# Shaping a nanobody against MJ1230

Our target was the uncharacterized protein MJ1230 from Methanocaldococcus jannaschii.

Target sequence: MVIFMEKRWKCPKCGNTEFFEKEVAMTGTGLSKIFDIQHNEYIVITCKKCGYSEFYDKSIVKSKDNLMNILDIFFG

Starting nanobody: QVQLVESGGGLVQPGGSLRLSCAASGFTFSNSIMTWVRQAPGKGPEWIAVIDDDGDDYRTDSTKGRFTISRDNAKNTLYLQMTSLKPEDTALYYCAKLDLSYGLSFYRGPGTQVTVSS

Backbone model:
């Protein structure tokens, strides 16, 4: 039971509105890959129709100023 | 698929307390950023509090510290502890999951009604 709230996502490549969301880690090479996984987390939004994907740096999104700004836009 | 179901609302006298719960499923709750939002009849939505995956939380000034958000990742449950309730707090309360789809969005539940009246 979920109600999707504004701003509605639409794939910029093909216009499809269905997507899946997953969290991924991005690392450098060698041993730093293992230790950097949780430090460089991204949220990935992928169009179910054409595969177009967008990446958001999770640490930037969850900062206090960004969260409050986002919440003010949607609910405030 | 994401599901959010709120509970714990009801009728309460001014000065009273309530704890709202939001049961979550269909996503990794421990990685989520969750918020409580309220909407009074005829008014726009108003966010109350947000909590991130590390447990850091922020609250709006409008509740003057009377409401506390928390999470229990083992139970996939979000909470809102409300105290010193006032008639102005009467609203539909719902939880929401931040979703970073293109253009930013939230998933929300159907809500639980809180009515503060003598």
């Amino acid at each position: 039971m979920v109600i999707f709230m504004e701003k509605r996502w639409k794939c910029p490549k093909c216009g499809n509105t269905e997507f899946f969301e997953k969290e991924v880690a991005m690392t450098g090479t060698g041993l730093s890959k293992i230790f950097d996984i949780q430090h460089n987390e991204y949220i990935v939004i992928t169009c179910k129709k054409c595969g177009y994907s967008e990446f958001y740096d999770k640490s930037i999104v969850k900062s206090k100023d960004n969260l409050m700004n986002i919440l003010d836009i949607f609910f405030g | 698929q994401v599901q959010l179901v709120e509970s714990g609302g009801g009728l309460v006298q001014p000065g009273g307390s309530l704890r709202l719960s939001c049961a979550a499923s269909g996503f990794t709750f421990s990685n989520s950023i969750m918020t409580w939002v309220r909407q009074a009849p005829g008014k726009g939505p108003e966010w109350i509090a947000v909590i991130d995956d590390d447990g850091d939380d922020y609250r709006t000034d409008s509740t003057k510290g009377r409401f506390t958000i928390s999470r229990d990742n083992a139970k996939n449950t979000l909470y809102l502890q409300m105290t010193s309730l006032k008639p102005e707090d009467t609203a539909l309360y719902y939880c929401a999951k931040l979703d970073l789809s293109y253009g930013l969005s939230f998933y929300r539940g159907p809500g639980t009604q809180v009515t503060v009246s003598s």

Every structure and binding effect described here was predicted by computer, and none was measured in a laboratory.

## Step 1

We began with D53Y in CDR2 and Y102D and Y107M in CDR3, numbering each chain sequentially. The starting nanobody had no reliable placement on the target, so its contacts were unknown. The replacements were predicted to be neutral, and the parent sequence, our best design so far, stayed.

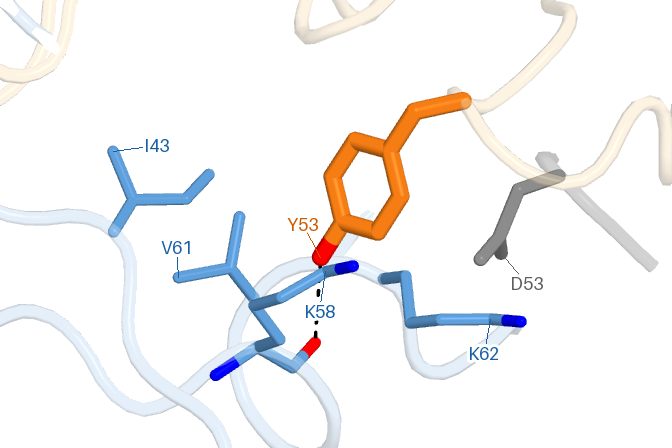
D53Y is shown with target Ile43, Lys58, Val61 and Lys62 (old side chain gray, new orange, target blue). Dashes in these pictures mark polar contacts in a single prediction; only those that persist from model to model count as bonds in the text.

## Step 2

Next came K97H, G103W and L104V, all in CDR3 and without known partners. Predicted binding was reduced, and the model was too uncertain to say why.

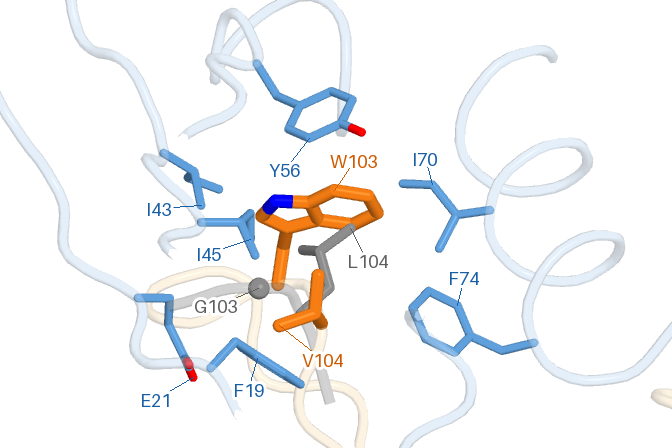
L104V and G103W near target Ile43, Tyr56, Ile70 and Phe74, with the old binder laid onto the new pose.

## Step 3

I33L in CDR1 and F106M in CDR3 exchanged hydrophobic residues whose contacts were also unknown. The variant scored below the parent sequence, still without a dependable pose.

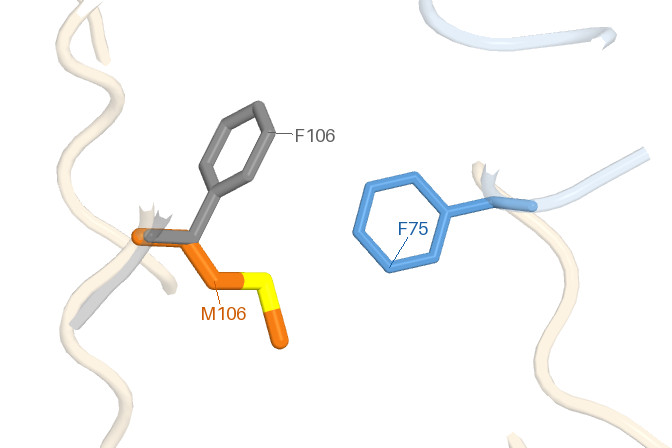
F106M beside target Phe75, with the old binder superimposed on the new pose.

## Step 4

D53W in CDR2 and Y107N in CDR3 again replaced residues we could not place. They were predicted to be tolerated but were not kept. Trp53 now lay against target Ile43, Lys58, Val61 and Lys62, while Asn107 grazed target Phe4.

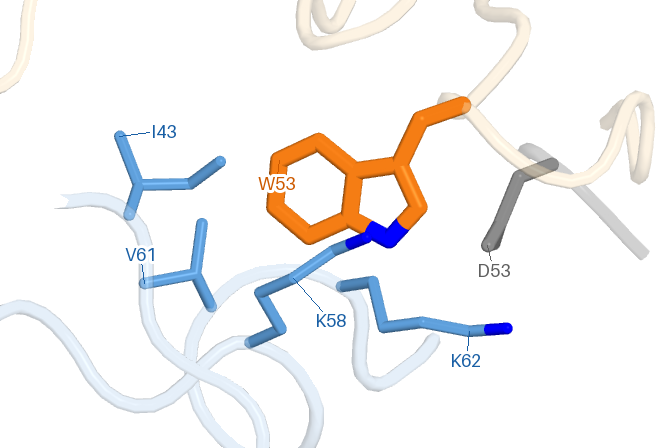
D53W with target Ile43, Lys58, Val61 and Lys62.

## Step 5

V50I in CDR2 and L98V in CDR3 resized two aliphatic side chains with no established contacts. The pair was predicted to be deleterious, and no trustworthy pose explained it.

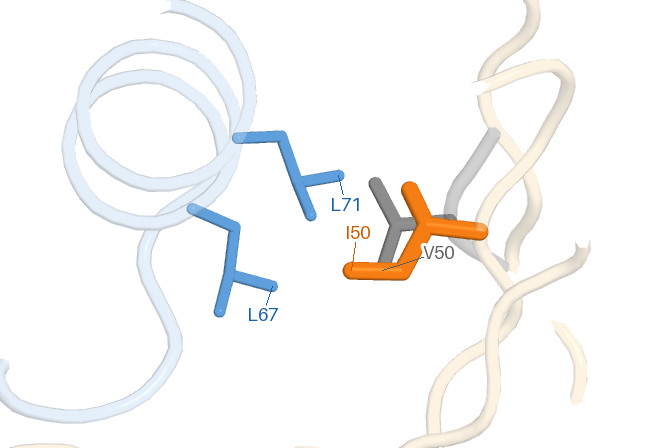
V50I with target Leu67 and Leu71.

## Step 6

D52Y in CDR2 and L100F in CDR3 put aromatic rings at two positions without known partners. Predicted binding was improved, and this became the parent sequence.

Tyr52 hydrogen-bonded to the target backbone at Lys62 and Ser63 and rested on Lys64 and Leu67. Phe100 met target Lys58, Val61 and Lys62, its backbone bonding to Lys58. The rings probably helped by covering aliphatic surface, including lysine stems, though neither was tested alone.

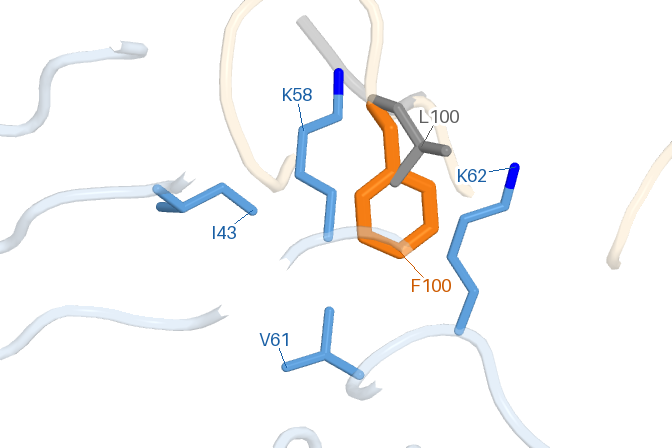
L100F with target Ile43, Lys58, Val61 and Lys62, the old binder overlaid on the new pose.

## Step 7

Within CDR3 came S101D, Y102D and L104P. Ser101 and Tyr102 had brushed target Glu23, while the Leu104 backbone bonded to target Lys7 and Glu21. The variant was inferior by the score.

Pro104 touched target Ile43 and Ile70 but lost the Glu21 bond, as expected without an amide hydrogen. Binder Tyr52 also lost its hydrogen bonds. These losses, or added acids near the target's glutamates, may have been responsible.

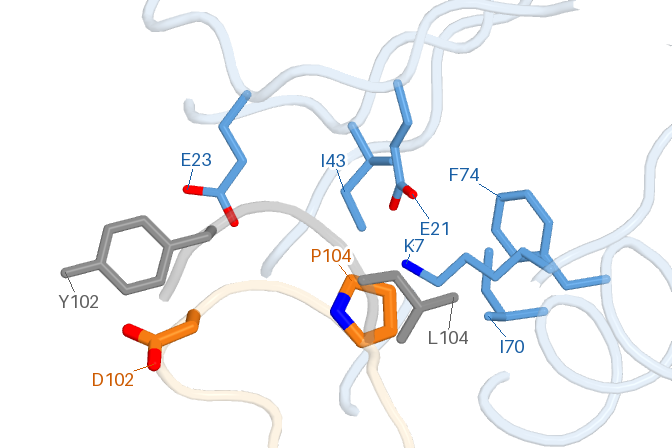
L104P and Y102D with target Lys7, Glu21, Glu23, Ile43 and Ile70.

## Step 8

S32A changed a CDR1 serine with no lasting contact, and S105H a CDR3 serine resting on target Phe4. Predicted binding was unchanged, so the parent sequence stayed. His105 kept the same partner, and gains and losses elsewhere perhaps cancelled.

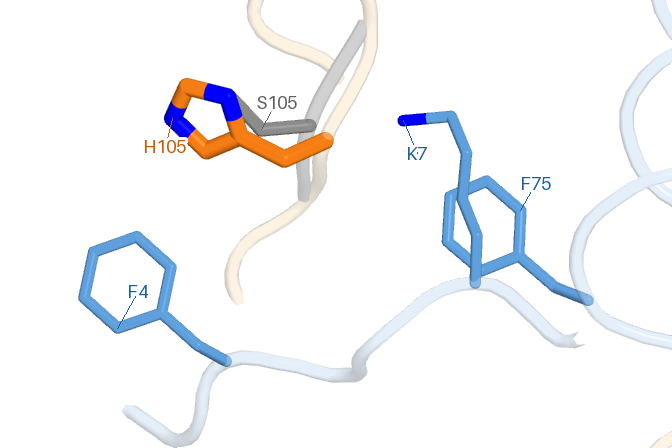
S105H with target Phe4, Lys7 and Phe75.

## Step 9

S101Y and G103K altered two CDR3 neighbours of target Glu23, which Ser101 had grazed and the Gly103 backbone had hydrogen-bonded. The pair was predicted to be neutral and was dropped.

In a different pose, Tyr101 bonded to target Glu21 and covered Ile43, Ile45 and Tyr56, while Lys103 hardly reached the target. The new packing may merely have offset lost interactions.

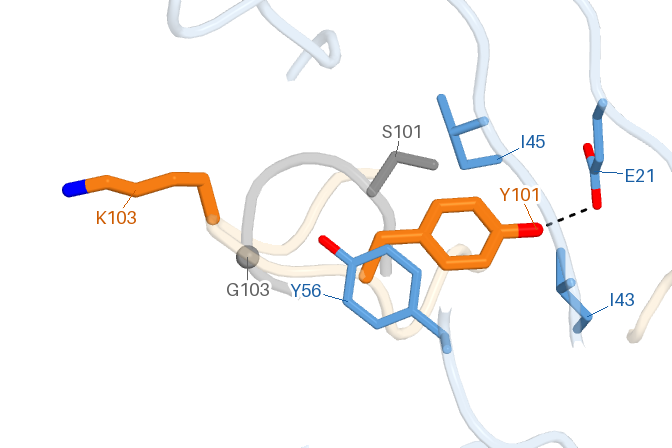
S101Y and G103K with target Glu21, Ile43, Ile45 and Tyr56, the old binder overlaid on the new pose.

## Step 10

D56Y and Y58Q in CDR2 accompanied Y107I in CDR3. Asp56 had formed a salt bridge with target Lys64, Tyr58 had touched target Lys64 and Met68, and Tyr107 target Val2 and Phe4. The variant scored far below the parent sequence.

It could no longer be placed reliably. Removing a charge pair and two aromatic contacts together plausibly cost too much.

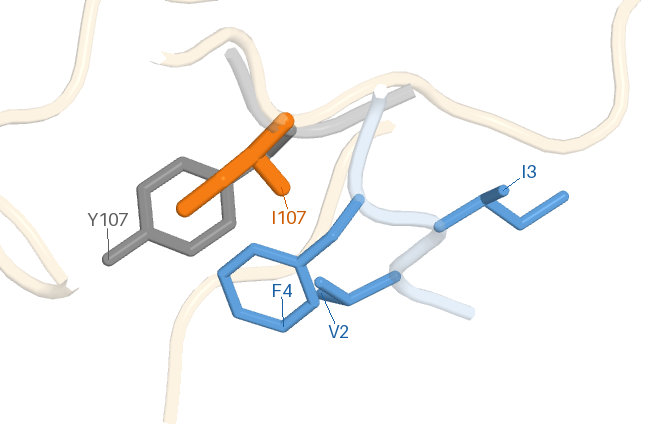
Y107I with target Val2, Ile3 and Phe4.

## Step 11

G103W, S105K and Y107F followed in CDR3, where the old residues had engaged target Glu23, Phe4, and Val2 with Phe4, respectively. Predicted binding was probably reduced.

Trp103 reached target Ile43, Tyr56, Val61 and Ile70, Lys105 paired with target Glu21, and Phe107 kept its partners. However, the bond to target Glu23 disappeared, as did those from binder Tyr52, perhaps outweighing the gains.

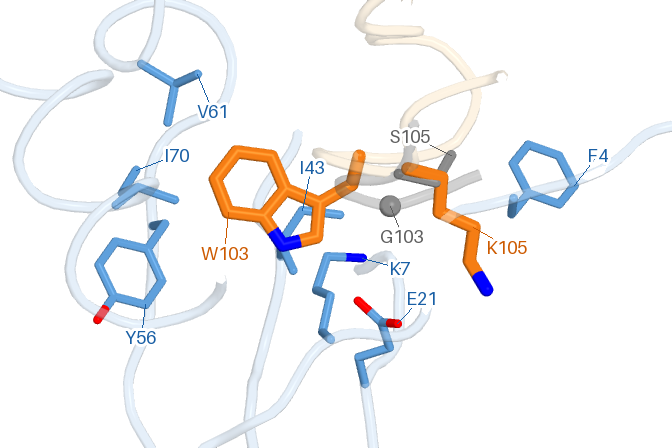
G103W and S105K with target Phe4, Glu21, Ile43, Tyr56, Val61 and Ile70.

## Step 12

S32A, S101D and S105T replaced three serines: one free of steady contact, one grazing target Glu23, and one on target Phe4. They were predicted to be damaging.

Local contacts hardly changed, although framework Trp47 lost hydrogen bonds to target Asp72 and Phe75. As in step 7, the acidic target strand may have disfavoured binder Asp101.

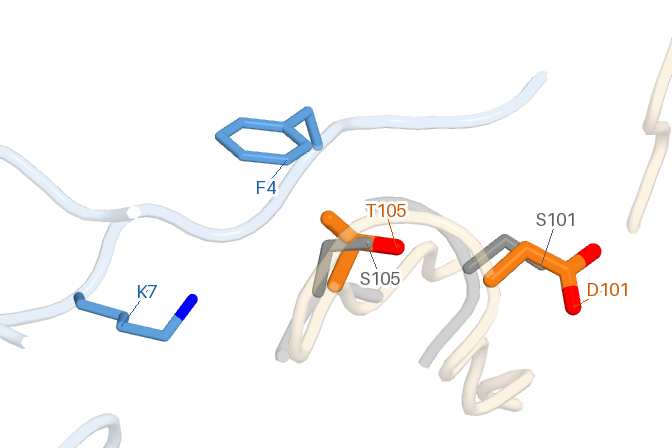
S105T and S101D with target Phe4 and Lys7.

## Step 13

In CDR3, A96V and S105E replaced an alanine that just reached target Met5 and the serine on target Phe4. The pair was predicted to be beneficial and entered the parent sequence.

Val96 now packed against that methionine, while Glu105 stayed on the phenylalanine. Fuller hydrophobic packing was a plausible reason, but the two effects were not separated.

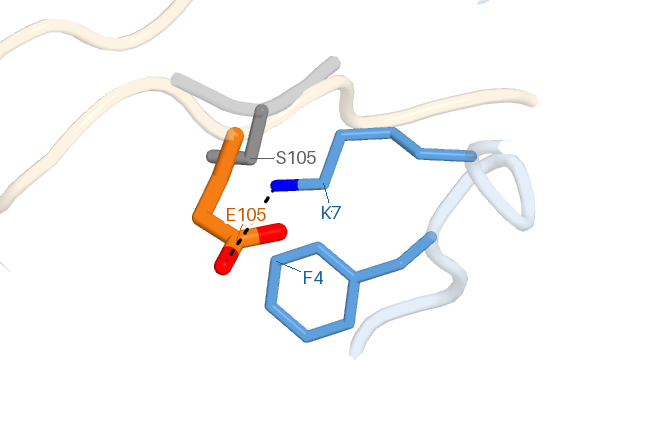
S105E with target Phe4 and Lys7.

## Step 14

D54I in CDR2 came with F106L in CDR3. Asp54 had no steady partner, whereas Phe106 touched target Met5, Lys7 and Phe75. Predicted binding was unchanged, and neither was retained.

Ile54 remained free. Leu106 touched target Met5, Leu71 and Phe75 and preserved a backbone bond to Met5, suggesting that the ring was dispensable here.

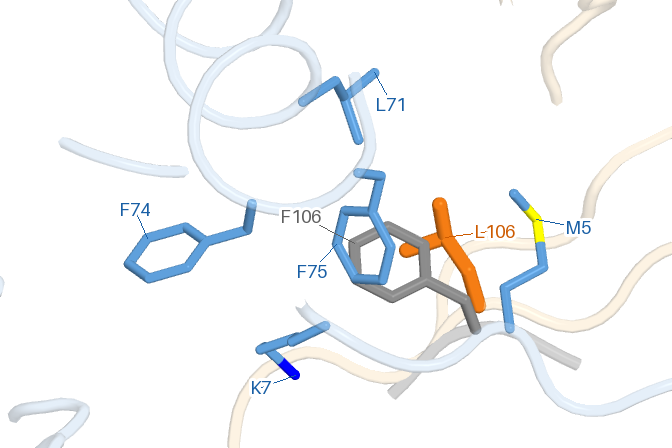
F106L with target Met5, Lys7, Leu71, Phe74 and Phe75.

## Step 15

Y102E and G103E changed the CDR3 tyrosine brushing target Glu23 and the glycine bonded to it. The variant scored below the parent sequence.

The Glu102 backbone bonded to target Lys58, but Glu103 sat close to target Glu21, making charge repulsion a likely cause.

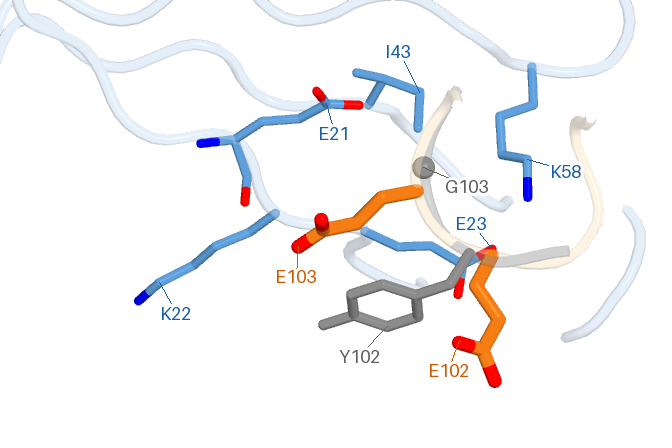
G103E and Y102E with target Glu21, Lys22, Glu23, Ile43 and Lys58.

## Step 16

Y52W and Y58Q in CDR2 joined L104W in CDR3. Tyr52 had bonded to the target backbone and touched Leu67, Tyr58 had met target Lys64 and Met68, and Leu104 target Ile43 and Ile70. The combination was predicted to be advantageous and became the parent sequence.

Trp104 spread across target Ile43, Tyr56, Ile60, Val61, Ile70 and Phe74. Trp52 lost the hydrogen bonds but covered target Lys64, Leu67 and Met68, and Gln58 kept target Met68. Burying more hydrophobic surface probably helped. Notice that Y58Q also appeared in step 10, so it was not prohibitive in every setting.

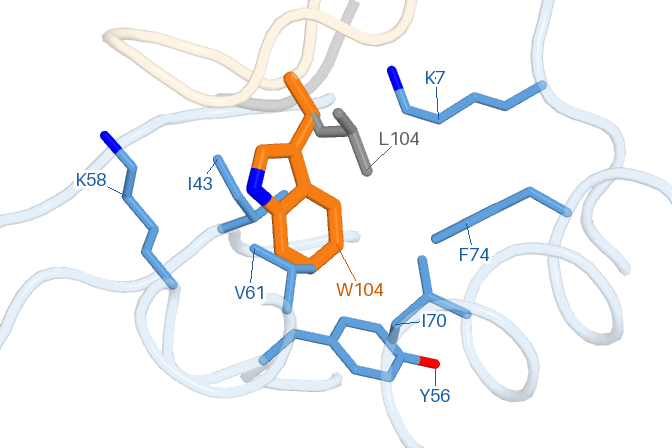
L104W with target Ile43, Tyr56, Val61, Ile70 and Phe74.

## Step 17

V96A and W104L restored two original CDR3 residues, where Val96 had touched target Met5 and Trp104 had filled the hydrophobic patch. The variant was inferior by the score.

Ala96 scarcely reached the methionine. Leu104 regained a backbone bond to target Glu21 but covered only Ile70 and Phe74 of the patch. This suggested that bulk mattered at one or both positions.

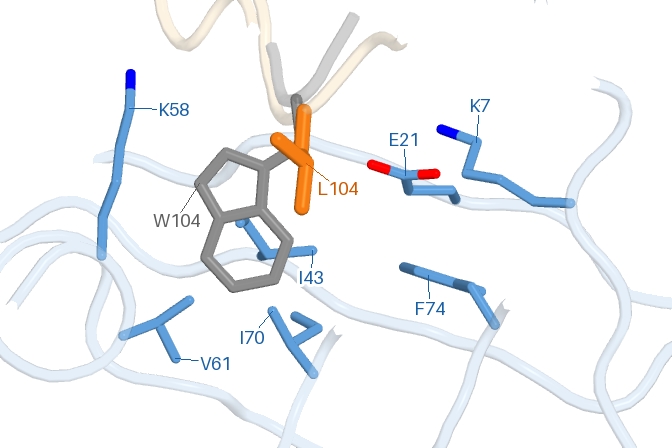
W104L with target Glu21, Ile43, Val61, Ile70 and Phe74.

## What the predictions favoured

The best design came from step 16 and carried D52W, Y58Q, A96V, L100F, L104W and S105E. It scored far above the start, with a moderately confident predicted interface.

Final sequence: QVQLVESGGGLVQPGGSLRLSCAASGFTFSNSIMTWVRQAPGKGPEWIAVIWDDGDDQRTDSTKGRFTISRDNAKNTLYLQMTSLKPEDTALYYCVKLDFSYGWEFYRGPGTQVTVSS

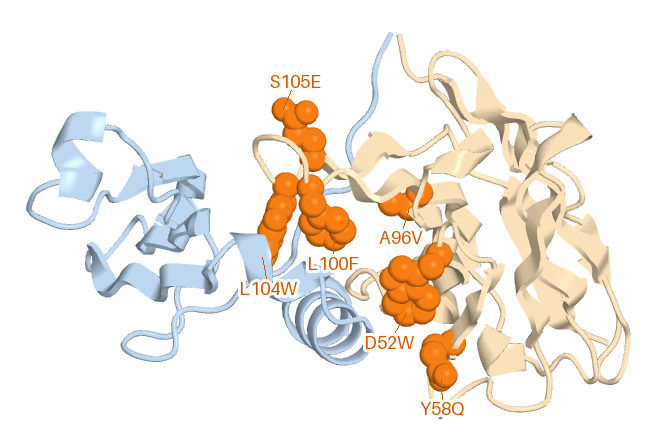
The final complex, with the target pale blue, the binder pale orange and side chains differing from the start as orange spheres.

So what did this target want? The predictions favoured large aromatics on its hydrophobic surfaces: binder Trp104 between target Ile43, Tyr56 and Phe74, Phe100 on target Val61 and Leu67, and Trp52 along the target helix at Lys64, Leu67 and Met68. Because replacements came in groups, these individual roles remained inferences.

Along the target's N-terminal segment, the favoured binder had Val96 against Met5, Glu105 and Tyr107 against Phe4, and backbone bonds from Phe106 and Arg108, with leucine tolerated at 106. Framework Trp47 held target Met68, Leu71, Asp72 and Phe75, while binder Asp54 and Asp56 paired with target Lys64.

Once a pose had emerged, the predictions disfavoured designs with acids at binder positions 101 to 103, near target Glu21 and Glu23. They also went against those that placed proline at 104, shrank 96 and 104 together, or gave up Asp56, Tyr58 and Tyr107 at once.